Engineer: The target is a bacterial type II toxin-antitoxin system VapC family toxin: MIGIDTNVLVRLVVRDDEPQFQAAYALFQNESIWIADSVVLETEWVLRYAYAYSRQEIVQTFRRLFGLKQVHLTDSARMHQVLAWHEQGLDVADALHMAASRSAKGFASFDQKLVKRAHALGMPFVQDLNS
The starting nanobody, numbered sequentially along its chain, is: QVQLVESGGGLVQAGGSLRLSCTASGRTSDLGLVAWFRQAPGKERDRVSAIVWSLGITWYHDSVKGRFTISRDNAKNTVYLQMNSLKPEDTAVYYCAAVAPYSTKSYDEYDYWGQGTQVTVSS

Backbone model:
Amino acid sequence: MIGIDTNVLVRLVVRDDEPQFQAAYALFQNESIWIADSVVLETEWVLRYAYAYSRQEIVQTFRRLFGLKQVHLTDSARMHQVLAWHEQGLDVADALHMAASRSAKGFASFDQKLVKRAHALGMPFVQDLNS
Amino acid sequence: QVQLVESGGGLVQAGGSLRLSCTASGRTSDLGLVAWFRQAPGKERDRVSAIVWSLGITWYHDSVKGRFTISRDNAKNTVYLQMNSLKPEDTAVYYCAAVAPYSTKSYDEYDYWGQGTQVTVSS
């Protein structure tokens, strides 16, 4: 099993550098691939800001990627929940932070927009520290 | 806080070249992605090119691919836009903008903006 960085993942997804795409593709065909949550977060940000990927494009791209048999995540079920919340309007980073905190008694934030979105999605114990 | 200062704009004949510079000062750890925008009179501001600071990943609008090159100099905290084969439709005010790493904002929302530099391409 081999871990990958953000550059490898972006080259595979975007295919804007053909030699690097072919190298990344060969790696995915020949190895079991580990993708850390930190790499997922950085990749989402790069796709959104550098390549102007929409919310729907991010969800579709990650669902296809994480559905590959050779791809391994820290917690696949949690990541699928993160993508579902993203599809419903929550940013990927916020969704991951809250999903990764599910064993805590609550989740605190100063971001009123985040708190409103989380409550609208039925998430437990999300607290606005500005109130 | 980051300050961004553009330079290198001017008047050039069609087919000519210019190099724009964007120099950052202050909290340069907030340089996650740096982009060049342009705004022609009466038009909306459009993103021309971008570079992910730490990764060197570049992006170009289709209208400038093959003519413009974005690059960075880490030591000088400076981003360059090399503009070749300039056309009259490239005439605009060019702005440098930056967003912090891992920003949760929309792709068209930037934390820091320069004041702009005029590029005029005559026929």
């Amino acid at each position: 099993m081999i871990g990958i960085d953000t550059n490898v993942l972006v080259r595979l997804v975007v295919r804007d550098d053909e030699p690097q795409f072919q190298a990344a593709y060969a790696l995915f065909q020949n190895e079991s691939i580990w993708i850390a949550d930190s790499v997922v977060l950085e990749t989402e940000w790069v796709l959104r800001y550098a390549y102007a990927y929409s919310r729907q494009e991010i969800v579709q791209t990650f669902r296809r990627l994480f559905g590959l048999k050779q791809v391994h995540l820290t917690d696949s079920a949690r990541m699928h929940q993160v993508l579902a919340w993203h599809e419903q309007g929550l940013d990927v980073a916020d969704a991951l932070h809250m999903a990764a905190s599910r064993s805590a008694k609550g989740f605190a934030s100063f971001d009123q927009k985040l708190v409103k979105r989380a409550h609208a999605l039925g998430m437990p114990f999300v607290q606005d520290l500005n109130s | 806080q980051v300050q961004l200062v553009e330079s290198g704009g001017g008047l050039v004949q069609a087919g000519g070249s210019l190099r724009l510079s964007c120099t950052a000062s202050g909290r340069t750890s907030d340089l996650g992605l740096v982009a060049w925008f342009r705004q022609a009179p009466g038009k909306e501001r459009d993103r021309v090119s971008a570079i992910v600071w730490s990764l060197g990943i570049t992006w170009y609008h289709d209208s400038v691919k093959g003519r413009f090159t974005i690059s960075r100099d880490n030591a000088k905290n400076t981003v360059y836009l090399q503009m070749n084969s300039l056309k009259p439709e490239d005439t605009a005010v060019y702005y440098c903008a930056a967003v912090a790493p891992y920003s949760t904002k929309s792709y068209d929302e930037y934390d820091y903006w320069g004041q702009g530099t005029q590029v005029t391409v005559s026929s």

Analyst: All structures here are modeled, so every effect on binding is a prediction rather than a measurement.

Engineer: What happens with I57K in the binder's CDR2 and K105R in CDR3?

Analyst: Predicted affinity falls sharply. I57 lay against the target's N7, V10 and Y51, while K105's backbone hydrogen-bonded to target R48 and Y49. The variant has no reliable placement at all. A charge may suit that largely nonpolar patch poorly, but the swaps cannot be separated. The starting design remains the template.

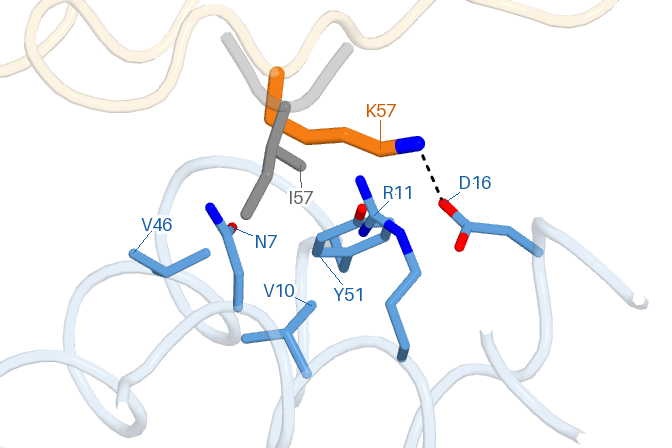
I57K near target N7, V10 and Y51, with the old side chain gray, the new one orange and target residues blue. Dashes in these pictures mark polar contacts in a single prediction; the discussion ignores those that don't recur across predictions.

Engineer: And V99R, in CDR3?

Analyst: It is superior by the score and becomes the template. Arginine rests on target Y49, as valine did. Elsewhere, binder T58 and P101 gain backbone hydrogen bonds to target Y51 and W45, while S103 loses its bonds to target R48 and Y49. The benefit may come from the loops resettling.

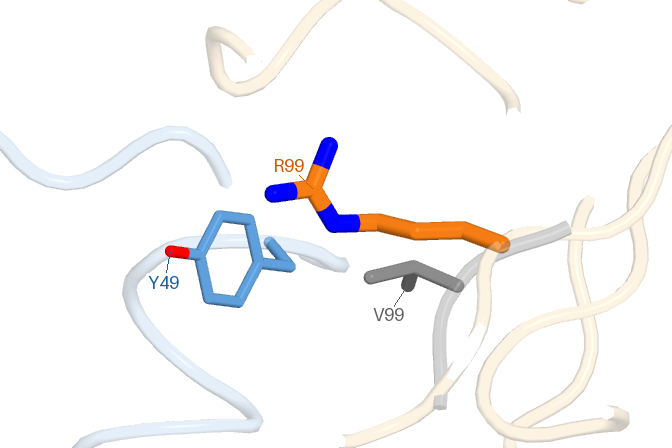
V99R beside target Y49.

Engineer: What about R99W?

Analyst: That is predicted to be strongly deleterious, so arginine stays. Tryptophan also touches target Y49, but binder P101's bond to target W45 disappears, and new bonds from binder K65 and K105 do not compensate. A bulky hydrophobic ring may fit this part of the loop badly.

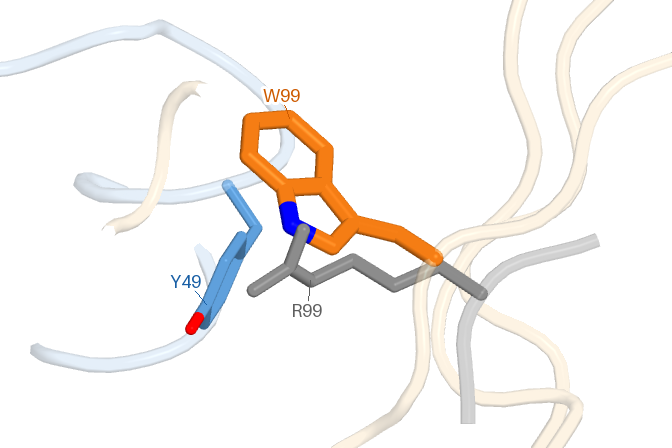
R99W beside target Y49.

Engineer: How does P101A fare in the same loop?

Analyst: It is predicted to be neutral, and the template is unchanged. Proline's backbone bond to target W45 gives way to a glancing contact, and binder L33 also leaves that ring. Neither interaction seems essential here.

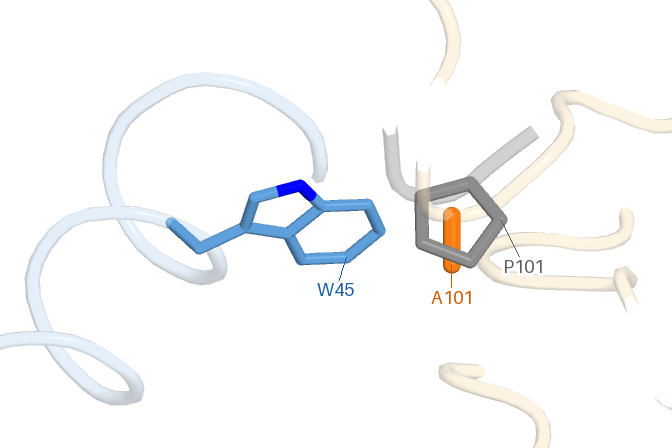
P101A beside target W45.

Engineer: What does V52I do in CDR2?

Analyst: The variant is less likely to bind, by the model, and is set aside. Both side chains meet target W45 and V46, but binder L33 loses target A50. The extra methyl group may crowd a snug site.

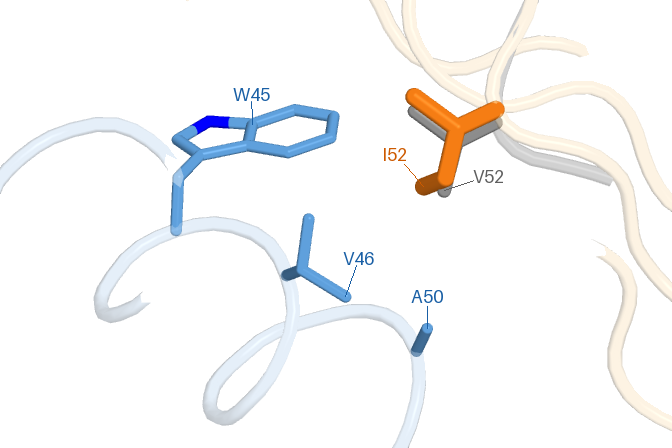
V52I with target W45, V46 and A50.

Engineer: And V52A together with Y107L in CDR3?

Analyst: The pair is inferior by the score and is dropped. Alanine no longer holds target W45 and V46, whereas leucine keeps tyrosine's contacts with target Y49 and A52. Lost packing at binder position 52 is a plausible cause, though neither swap is isolated.

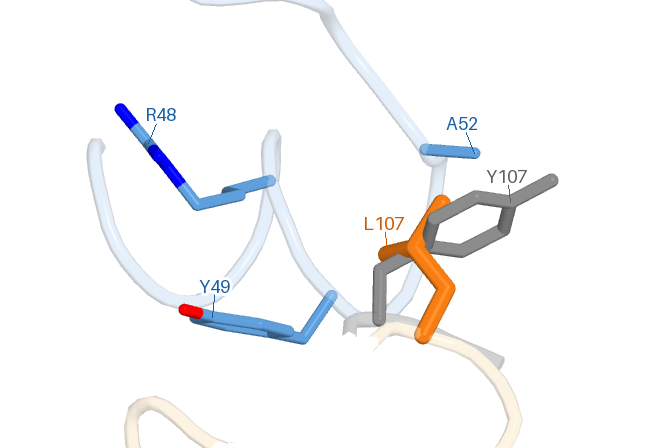
Y107L with target R48, Y49 and A52.

Engineer: What comes of L33V in CDR1?

Analyst: Predicted affinity falls a long way, so leucine stays. It spans target W45, Y49 and A50, and the shorter valine misses A50. Reaching across this helical surface appears to matter.

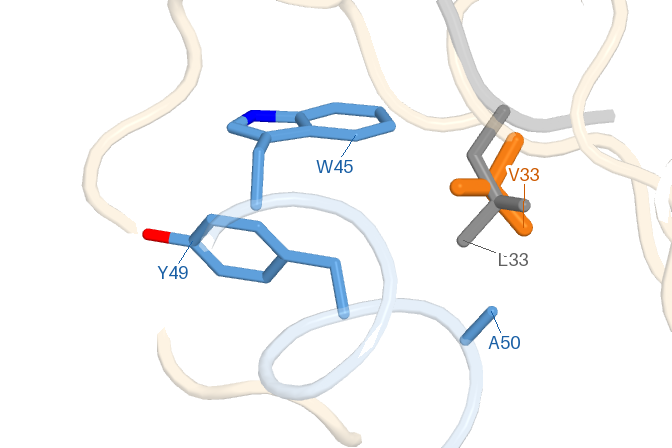
L33V with target W45, Y49 and A50.

Engineer: How about I57L with Y107E?

Analyst: Together they are predicted to be beneficial, and both enter the template. Leucine keeps target N7 and V10 but releases V46. Glutamate stays on target Y49 and trades A52 for a salt bridge to the positively charged R48. Binder L55 and Y102 also gain hydrogen bonds to target N7 and E42, respectively. This variant alone cannot apportion the credit.

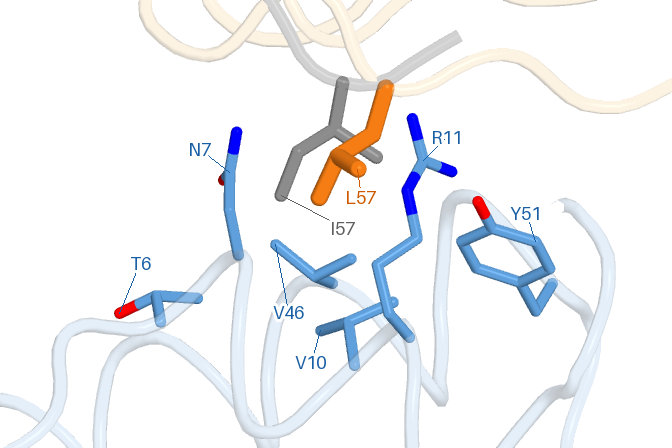
I57L with target N7, V10, V46 and Y51.

Engineer: What is the effect of R99I?

Analyst: By the model, it is less likely to bind, and the template keeps arginine. Contact with target Y49 persists, but binder Y102's bond to target E42 goes. Like valine and tryptophan, this hydrophobic residue trails arginine, suggesting that the position prefers polarity.

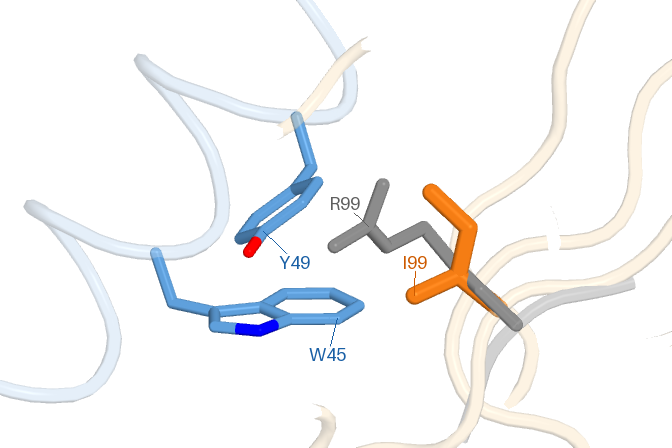
R99I with target W45 and Y49.

Engineer: And S54E in CDR2?

Analyst: Predicted affinity is about level, so serine stays. It only grazes target E42, and glutamate finds no lasting partner. The new charge probably points into solvent, avoiding repulsion.

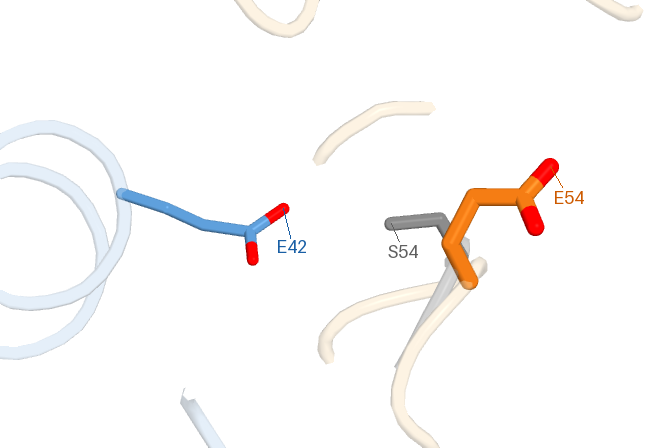
S54E near target E42.

Engineer: What about its neighbor, with L55T?

Analyst: That variant is far inferior by the score and is discarded. Threonine keeps the packing and backbone bond at target N7 but loses T6 and E42. A new bond from binder S54 to target E42 does not make up for it. Leucine's longer nonpolar side chain probably fills this space better.

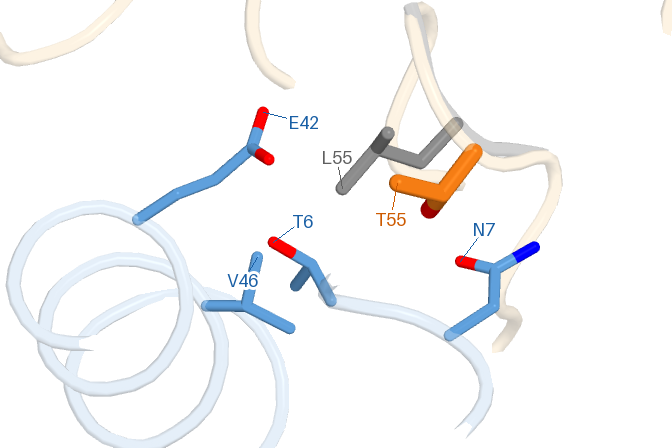
L55T with target T6, N7 and E42.

Engineer: How does R99N turn out?

Analyst: Predicted affinity rises, making this the template. Asparagine gives up arginine's contact with target Y49 and has no stable partner there. Binder V52 gains packing on target W45, and binder T104 on target Y49. Yet binder Y102 and K105 lose hydrogen bonds, and E107 loses its salt bridge. The contacts do not readily explain the gain, although it fits a preference for polar residues here.

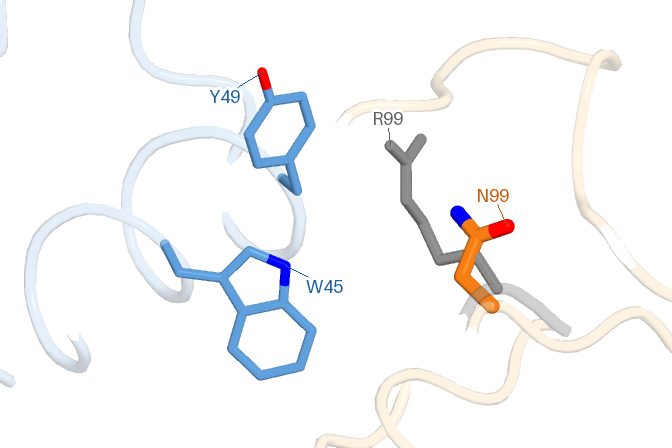
R99N near target W45 and Y49.

Engineer: What happens with L55H plus S103Y?

Analyst: The combination is predicted to be severely deleterious and is not kept. Binder L55 engaged target T6, N7 and E42, and S103 made a backbone bond to target W45. Now the complex has no dependable arrangement. Either new ring might obstruct the fit.

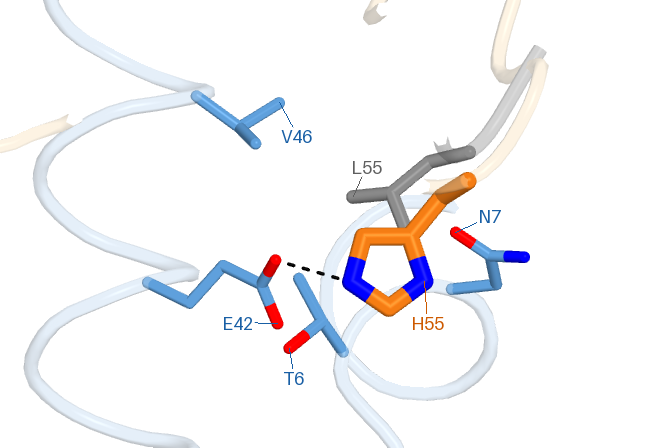
L55H with target T6, N7 and E42.

Engineer: And G32K in CDR1?

Analyst: It is much less likely to bind, by the model, so glycine stays. Lysine packs against target W45, which glycine only brushed, but binder S103 loses its bond to that residue and T104 leaves target Y49. A side chain here may displace CDR3 or restrict a backbone shape that glycine allows.

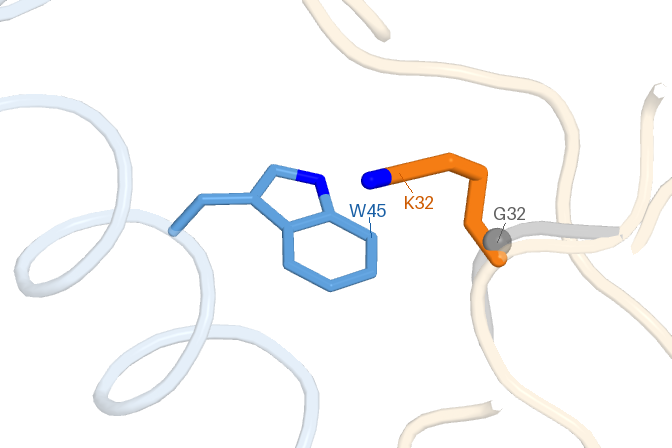
G32K beside target W45.

Engineer: What does reverting with L57I do?

Analyst: Predicted affinity falls steeply, and leucine is retained. Isoleucine adds target V46 and Y51 to N7 and V10, but binder L55 and S103 lose backbone bonds and L33 slips off target W45. Branching close to the backbone may shift the neighbors. This isolates leucine's advantage in the current template, while Y107E's own contribution remains unknown.

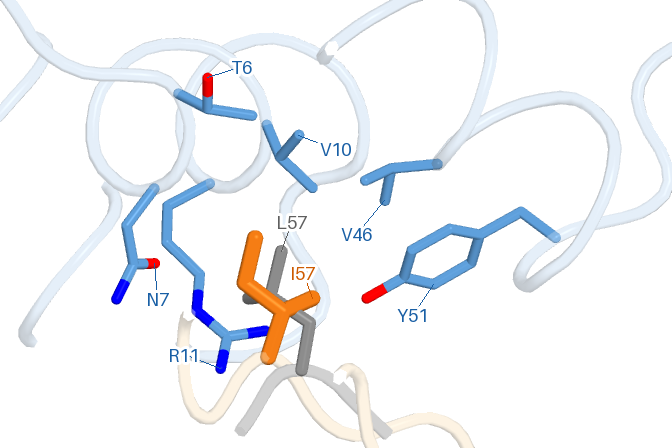
L57I with target N7, V10, V46 and Y51.

Engineer: How about G32Y with K105E?

Analyst: The pair is markedly inferior by the score and is dropped. Tyrosine packs on target W45 and hydrogen-bonds to E42, while glutamate loses lysine's faint touch on target Y49. Binder V52, L55 and T104 all shed packing contacts. Crowding at position 32 would agree with G32K, though K105E may contribute.

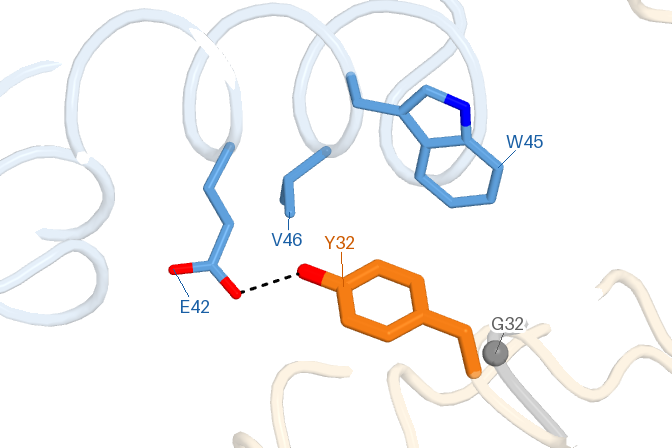
G32Y with target E42, W45 and V46.

Engineer: Which design is best overall?

Analyst: The template carrying I57L, V99N and Y107E is far superior to the start by the score, with a confidently modeled interface: QVQLVESGGGLVQAGGSLRLSCTASGRTSDLGLVAWFRQAPGKERDRVSAIVWSLGLTWYHDSVKGRFTISRDNAKNTVYLQMNSLKPEDTAVYYCAANAPYSTKSEDEYDYWGQGTQVTVSS

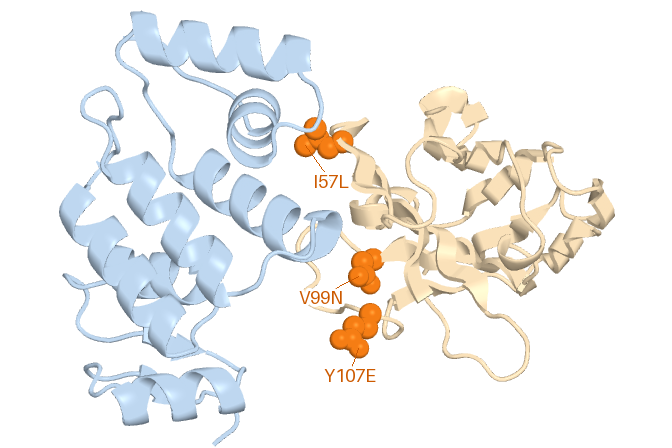
The final complex, with the target pale blue, the binder pale orange and side chains differing from the start as orange spheres.

Engineer: So what does this target want from a binder?

Analyst: The predictions favor closely fitted nonpolar side chains on its helices. Binder L33 covers target W45, Y49 and A50, and V52 meets target W45 and V46. Binder L55 lies on target T6 and E42, and L57 on target N7 and V10.

Around these, binder W59 packs on target A50 and Y51, Y102 on target E42 and W45, and T104 and S106 on target Y49. Framework R47 bonds to the target backbone at Y49 and A50, with further backbone bonds from binder L55, T58 and S103. Several of these positions are never varied, so their preferences are unknown.

In the binder, the predictions also favor glycine at 32 and a polar residue at 99, with asparagine the best tried, and they tolerate S54E and P101A. They argue against shortening the leucines at 33 and 55, enlarging V52, isoleucine at 57, bulk at 32 and hydrophobic residues at 99. An added contact is a poor guide when it costs the neighbors their fit.